Designing a nanobody against ClpS

The target is the Clp protease protein ClpS from a Lentimicrobiaceae bacterium.

Target sequence: MGTKEKTSVTPEVVEKEADLKNLILYNDDYNTFDFIIDSLVEVCGHDHNQAENCAIIAHHKGKCHIKKGNMDVIRPIYVEMTNRQITVEIV

Starting nanobody, numbered sequentially along the chain: QVQLQESGGGLVQAGGSLRLSCAASGNLSGVIAMGWYRQAPGKERELVASITSSGLIIYADSVKGRFTISRDNAKNTVYLQMNSLKPEDTAVYYCAALSVEEDEDDPDFYKAYMYWGQGTQVTVSS

The two are predicted to dock like this:
Amino acid sequence: MGTKEKTSVTPEVVEKEADLKNLILYNDDYNTFDFIIDSLVEVCGHDHNQAENCAIIAHHKGKCHIKKGNMDVIRPIYVEMTNRQITVEIV
Amino acid sequence: QVQLQESGGGLVQAGGSLRLSCAASGNLSGVIAMGWYRQAPGKERELVASITSSGLIIYADSVKGRFTISRDNAKNTVYLQMNSLKPEDTAVYYCAALSVEEDEDDPDFYKAYMYWGQGTQVTVSS
């Protein structure tokens, strides 16, 4: 009757596993949920459902994986999210 | 697994009201949010409203002020009160539960799953 779908963010980049980086979103107490969701859509390329799920996970669990890719993909996203005062880390 | 039982859809005139219900059962220990999504023909499924286990509520802009999500924790049930319905609200409405578990390969990451109900048709005639 119902269905089960994995909702983790999946990057579209061509894989070389050793070269791939992960962008992690951390919970914060000063950005609104709507602002985080909008930024995930606008900057990270999430659809709205993915962005909502990631924001909820970061809020509840402290962090959420939001993007995977090579540094050419990750660095501009990291810079813009940081400029928006959203706490992210490249790992 | 999480199982979701929906009820309350139907046909209503514009300006009218409906109340949707969704009872959750099964292993709910990983569930951190429940809510409602909708899908109109030819469109992608979109969030309508969500309520987290901590009580945080999210609404789509298109329904703010008209729809109210609520939760009865004793019954593991969420409700969507839909007022001032418009023909644009016509869609299949799906109950959903967001569940998380640890990633066995990387314990700093979480696997997240969305469980879906079967959907209930809401039709708003003009």

Every structure and binding change described here is a computational prediction, not a measurement.

The first mutant combines Leu56→Phe in the nanobody's CDR2 loop with Ser99→Asp and Phe109→Arg in CDR3. The starting design, our initial baseline, cannot be placed reliably on ClpS, so the old contacts are unknown. Following these replacements, predicted binding is reduced. The mutant cannot be placed either, leaving no structural explanation.

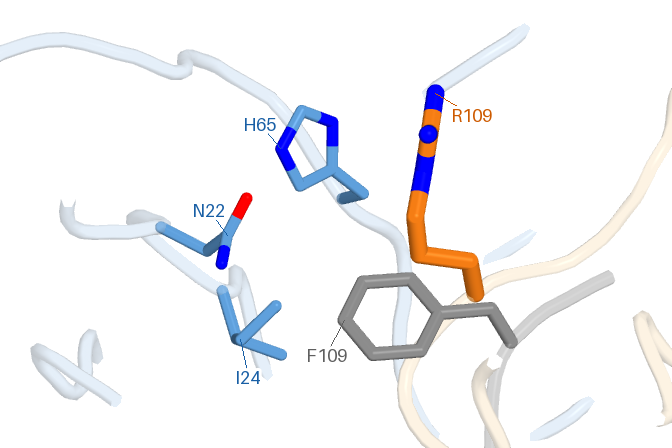
Phe109→Arg near target Asn22, Ile24 and His65, with the old side chain gray, the new one orange and target residues blue. The close-ups each come from a single predicted structure, whose polar contacts are dashed; the text follows the consensus of the predictions, so the two can differ.

Asp106→Trp and Asp108→Gly remove two negative charges from CDR3, again at positions with no known contacts. Modelled binding under this pair is improved, and it becomes the baseline. The nanobody now has a defined position: Trp106 lies against the target's strand residues Asn22, Ile24 and His65, while Gly108 grazes target Lys63. The broad indole ring plausibly anchors the loop, though glycine's flexibility or the lost charges may also help.

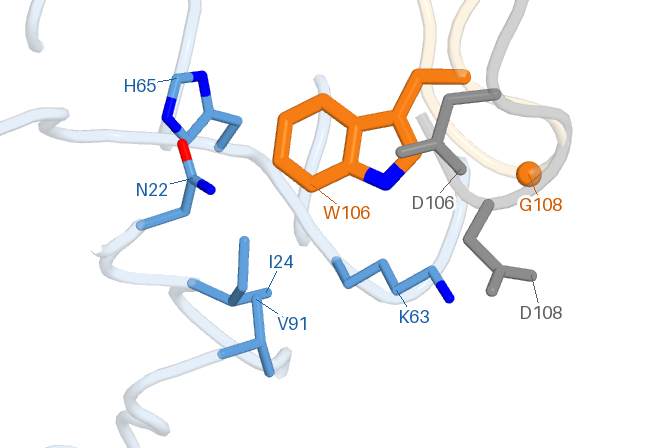
Asp106→Trp and Asp108→Gly with target Asn22, Ile24, Lys63, His65 and Val91.

Trp106→Glu exchanges that ring on the target's strands for an acid, while Tyr113→Thr alters a CDR3 residue with no regular partner. This mutant's predicted affinity is lower than the baseline's. Its placement becomes uncertain, consistent with glutamate being a poor cover for the target's nonpolar Ile24.

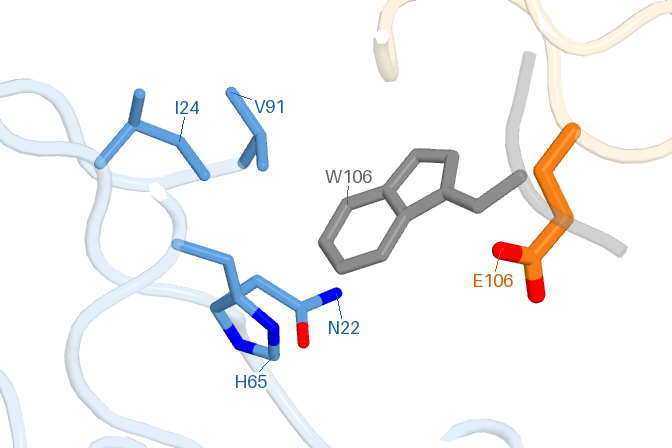
Trp106→Glu with target Asn22, Ile24, His65 and Val91.

Next come Ile58→Met in CDR2 and Val100→Trp in CDR3. Both face the target's helices, Ile58 touching its Phe33 and Ile56, and Val100 its Ile57. Placed in the baseline, the pair shifts computed binding sharply for the worse. No dependable complex emerges. Compact, branched side chains may fit these hydrophobic spots better than flexible methionine or bulky tryptophan.

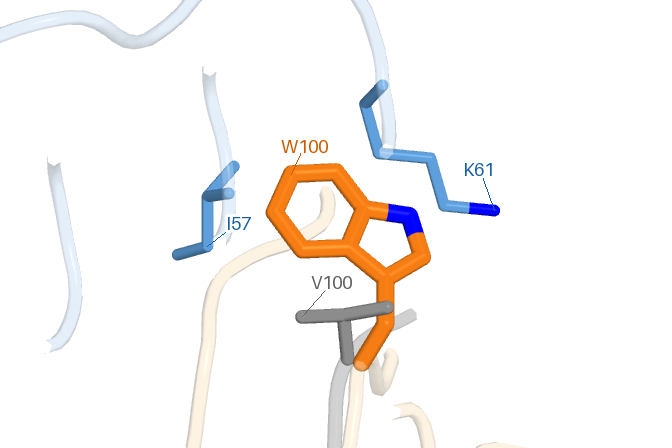
Val100→Trp, laid onto the earlier design's pose, with target Ile57 and Lys61.

Trp106→Asp and Phe109→Gly remove two CDR3 rings. Trp106 covers target Asn22, Ile24 and His65, and Phe109 shares the latter two while also reaching target Lys63. Following these replacements, predicted binding is reduced. The model no longer settles on a position, suggesting that aromatic coverage of the strands helps hold the nanobody in place.

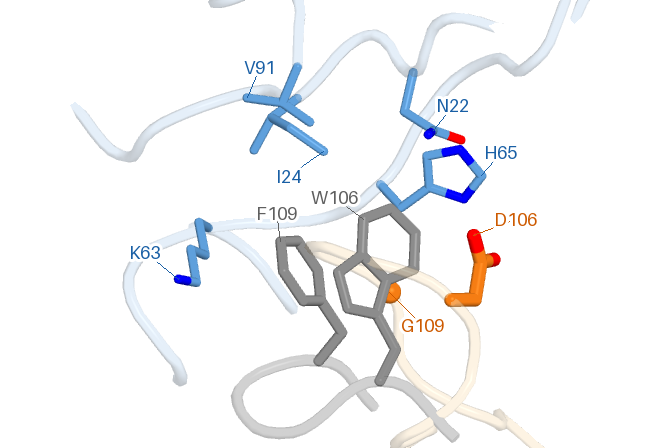
Trp106→Asp and Phe109→Gly, laid onto the earlier design's pose, with target Asn22, Ile24, Lys63 and His65.

Ile32→Ser, Leu56→Phe and Tyr110→Leu span all three loops. In CDR1, Ile32 meets target Ile56, Ile57 and His60; Leu56 rests on target Phe33 and His59, and Tyr110 on target Lys61. Expected binding under this trio is severely impaired. There is no reliable structure to inspect, but a small polar serine would plausibly give up isoleucine's hydrophobic contacts. The other replacements may share the blame.

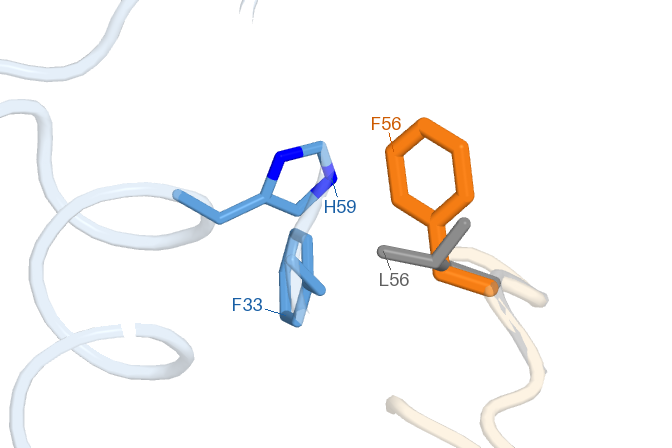
Leu56→Phe, laid onto the earlier design's pose, with target Phe33 and His59.

Ser54→Asn and Met114→Asn change two lightly engaged residues. Ser54 in CDR2 brushes target His59 and His60, while Met114 in CDR3 just reaches target Asn49 and Asn53. The mutant's predicted affinity is far higher than the baseline's, and both replacements are kept. Asn54 remains peripheral, but Asn114 hydrogen-bonds to both target asparagines. Amides can both donate and accept hydrogen bonds, making this match the likelier source of the gain, although neither replacement is tested alone.

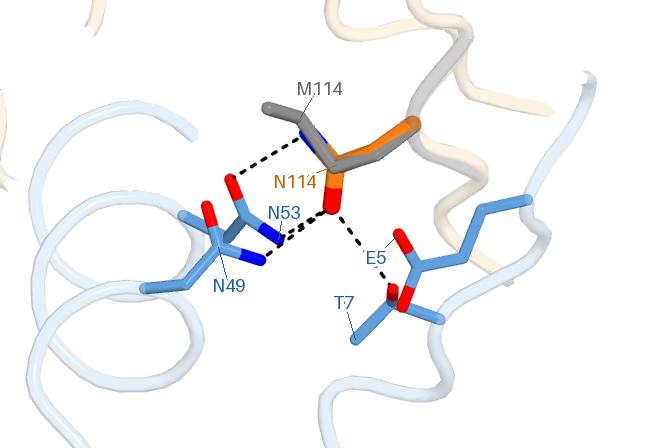
Met114→Asn, with the old binder laid onto the new pose, near target Glu5, Thr7, Asn49 and Asn53.

Leu56→Phe now appears with Tyr113→Lys. Leu56 sits against target Phe33 and His59, whereas Tyr113 has no lasting contact. Added to the baseline, the pair shifts modelled binding favorably and is carried forward. Phe56 keeps leucine's partners, and Lys113 stays unengaged. A ring may suit these aromatic neighbors, but the two earlier mutants containing Phe56 lose ground, so the accompanying replacements evidently matter.

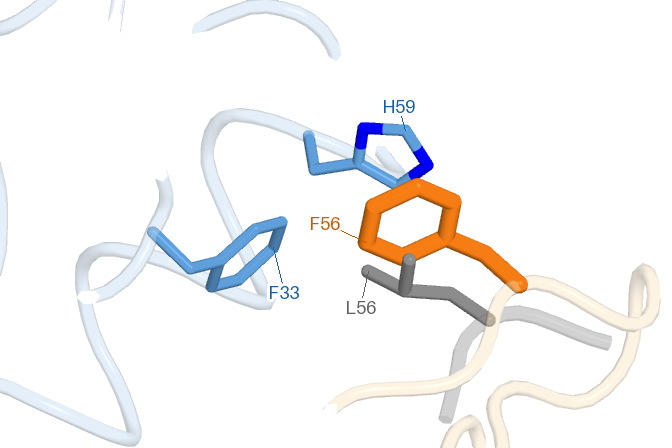
Leu56→Phe with target Phe33 and His59.

The nanobody's Ile57→Pro, Ser99→Glu and Lys111→Glu affect CDR2 and CDR3 residues that make no consistent contact with ClpS. Following these replacements, predicted binding is essentially unaltered, and the baseline stays. The new residues find no partners either, but contacts move elsewhere. The backbones of framework Leu47 and Asp61 gain hydrogen bonds to target Glu52 and Asp34, respectively. Meanwhile, binder Ile32 and Ala33 leave target Ile56, and binder Tyr37 loses its hydrogen bond to target Glu52. These gains and losses may cancel.

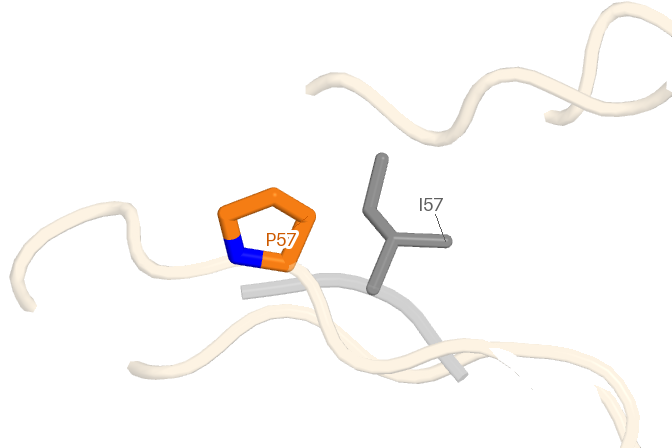
The binder's Ile57→Pro, with no target residue close enough to draw.

Ala33→Thr enlarges a CDR1 residue touching target Ile56, and Phe56→Asp replaces the binder's ring beside target Phe33 and His59. Computed binding under this pair is greatly impaired. Thr33 keeps alanine's contact, while Asp56 hydrogen-bonds to target His59 but loses the ring's packing. One polar bond probably cannot repay the cost of putting a charge near a hydrophobic patch, and threonine may also crowd its site.

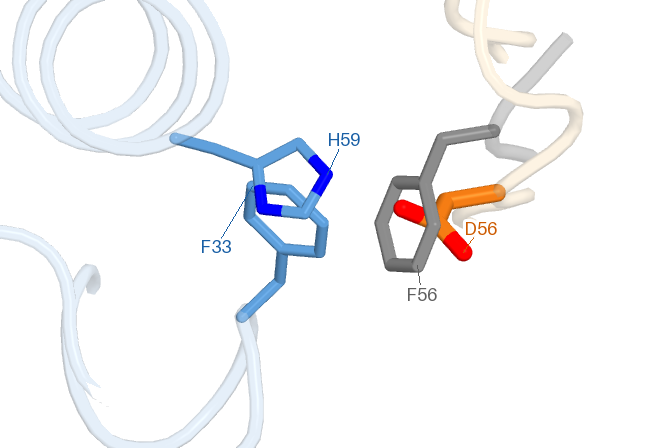
Phe56→Asp with target Phe33 and His59.

The binder's Ile57→Pro and Ser99→Glu return, this time with Met34→Ile in CDR1. None of the old residues steadily touches ClpS. This mutant has higher predicted affinity than the baseline and takes its place. The new residues remain unengaged, and contacts elsewhere shift just as they do in the mutant with Lys111→Glu, so contacts do not explain the difference. Ile34 may support the loop from within, or keeping Lys111 may matter.

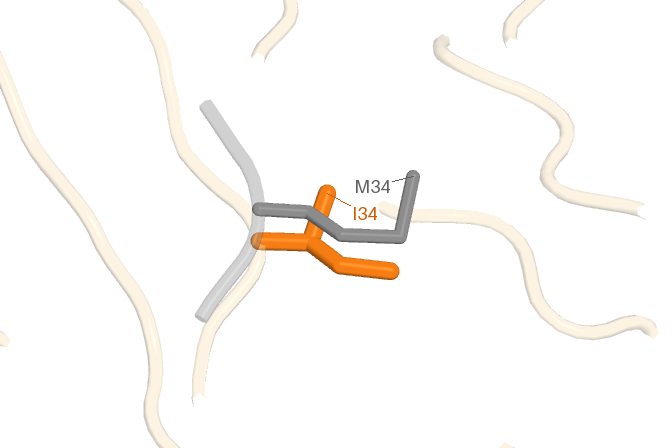
Met34→Ile, with no target residue near enough to show.

Ile58→Ala trims the side chain lying on target Phe33 and Ile56, while Tyr110→His shrinks the ring against target Lys61. In the baseline, these replacements cause a large unfavorable shift in expected binding. His110 keeps its partner, but Ala58 reaches only Phe33. Despite some new packing nearby, Trp106 loses target Ile24 and His65, and Phe109 loses target Lys63. The nanobody may be tilting into the space alanine leaves, at the expense of its hold on the strands.

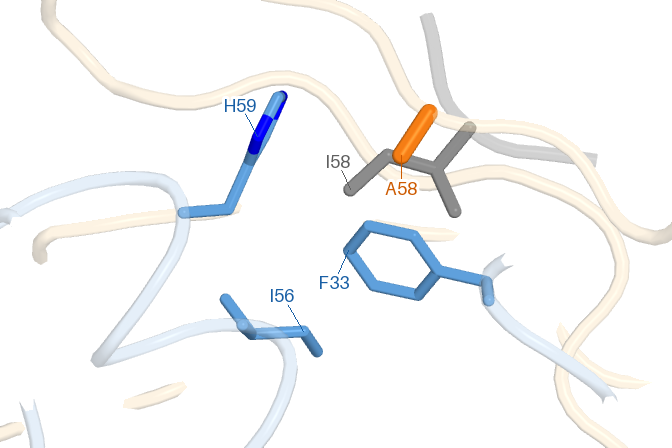
Ile58→Ala with target Phe33, Ile56 and His59.

Phe56→His and Trp106→Tyr each exchange one ring for another. In the current baseline, binder Phe56 leans on target His59, and Trp106 on target Asn22, Ile24 and His65. Following the exchange, predicted binding is about the same, so the baseline is retained. His56 only skims His59, which binder Ile58 now contacts, and Tyr106 trades tryptophan's packing for a hydrogen bond to target Lys68. The new interactions may offset the lost ones.

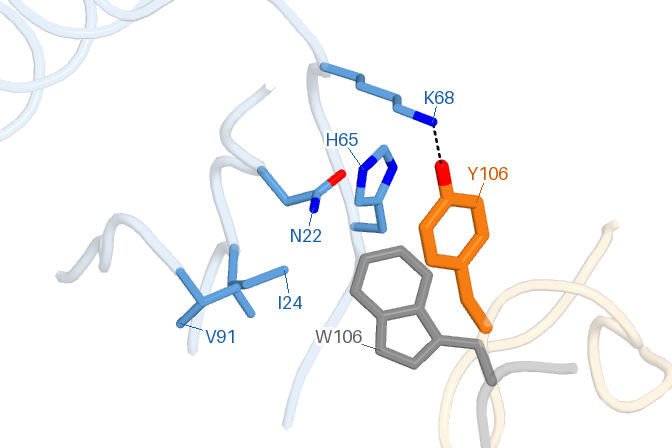
Trp106→Tyr with target Asn22, Ile24, His65, Lys68 and Val91.

Phe56→Gln and Ile58→Leu alter the CDR2 ring on target His59 and the branched chain on target Phe33 and Ile56. Modelled binding under this pair is impaired. Gln56 hardly reaches His59, while Leu58 keeps both of isoleucine's partners and adds His59. Losing the ring is a plausible cause, though leucine's different branching could also fit less well.

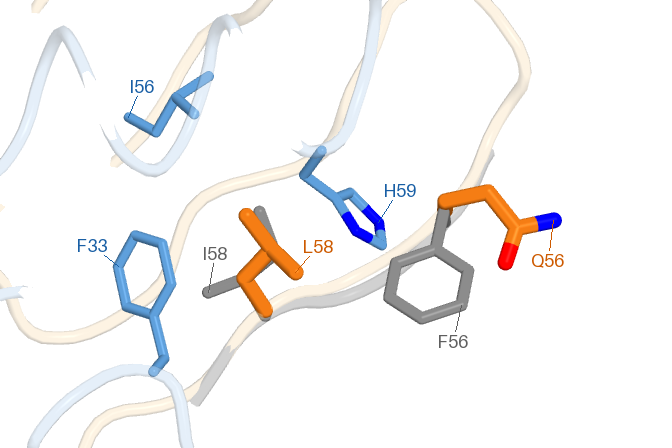
Ile58→Leu and Phe56→Gln with target Phe33, Ile56 and His59.

Thr52→Asn, Ile58→Phe and Leu98→Asn all face the target's helices. Thr52 lightly touches target His59 and His60, Ile58 meets target Phe33 and Ile56, and Leu98 in CDR3 presses on target Asn53 and Ile56. The mutant's predicted affinity is far lower than the baseline's. It has no trustworthy placement, perhaps because a bulky ring and a polar amide disrupt the hydrophobic fit around target Ile56.

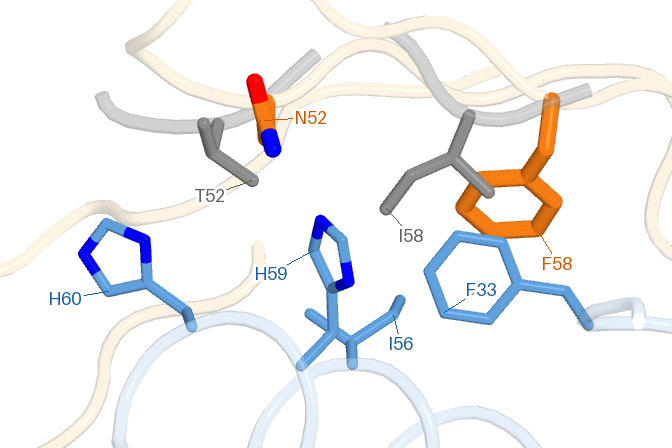
Ile58→Phe and Thr52→Asn with target Phe33, Ile56, His59 and His60.

Ser50→Arg, Thr52→Phe and Ser53→Ile enlarge small CDR2 residues with only glancing contacts: Ser50 with target Ile56, Thr52 with target His59 and His60, and Ser53 with His60. Introduced into the baseline, they shift computed binding strongly downward. Arg50 forms a salt bridge with target Glu52, Phe52 lies against target Phe33, Ile56 and His59, and Ile53 stays marginal. However, binder Leu47 loses its hold on target Glu52, and binder Ile32 leaves target Ile57. The added bulk probably displaces interactions worth more than those it creates.

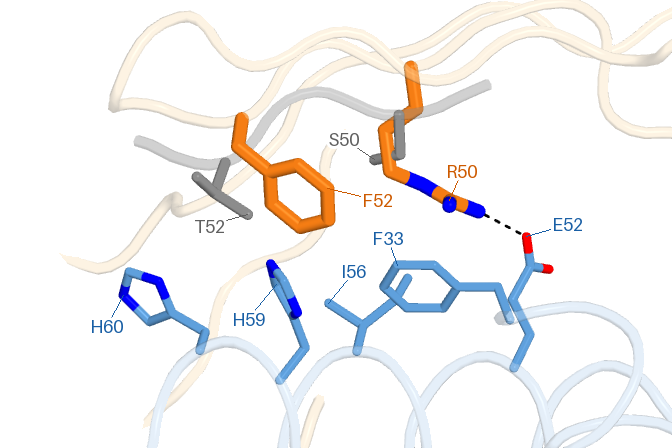
Thr52→Phe and Ser50→Arg with target Phe33, Glu52, Ile56, His59 and His60.

The best design overall carries Met34→Ile, Ser54→Asn, Leu56→Phe, Ile57→Pro, Ser99→Glu, Asp106→Trp, Asp108→Gly, Tyr113→Lys and Met114→Asn. It is predicted to bind far better than the starting nanobody, with a confidently modelled interface.

Final sequence: QVQLQESGGGLVQAGGSLRLSCAASGNLSGVIAIGWYRQAPGKERELVASITSNGFPIYADSVKGRFTISRDNAKNTVYLQMNSLKPEDTAVYYCAALEVEEDEDWPGFYKAKNYWGQGTQVTVSS

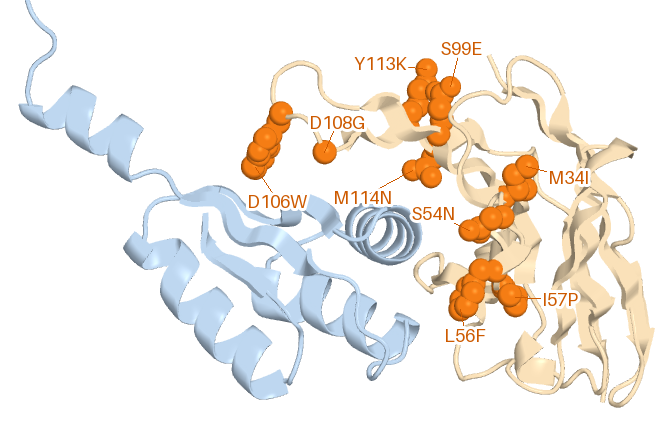
The final complex, with the target pale blue, the binder pale orange and side chains that differ from the start as orange spheres.

On the target's strands, the predictions favor aromatic side chains from CDR3. Binder Trp106 and Phe109 together cover target Asn22, Ile24, Lys63 and His65, with Tyr110 on nearby target Lys61. Tyrosine appears tolerable at 106, whereas mutants with an acid there fare worse.

On the helices, they favor medium-sized hydrophobic residues: binder Ile58 and Leu98 around target Ile56, and binder Ile32 and Val100 on target Ile57. A ring at binder position 56 seems to suit target His59, and an amide at 114 matches target Asn49 and Asn53. The framework contributes too, with Tyr37 and Leu47 on target Glu52, Glu44 hydrogen-bonded to target His48, and Asp61 making a backbone hydrogen bond with target Asp34 despite their like charges.

The predictions disfavor making the hydrophobic contacts small or polar, and adding bulk at binder positions 58 and 100 or across 50, 52 and 53. Because every mutant combines replacements, these preferences are inferences. They point toward a binder that meets the strands and helices together, and away from new contacts gained by disturbing that fit.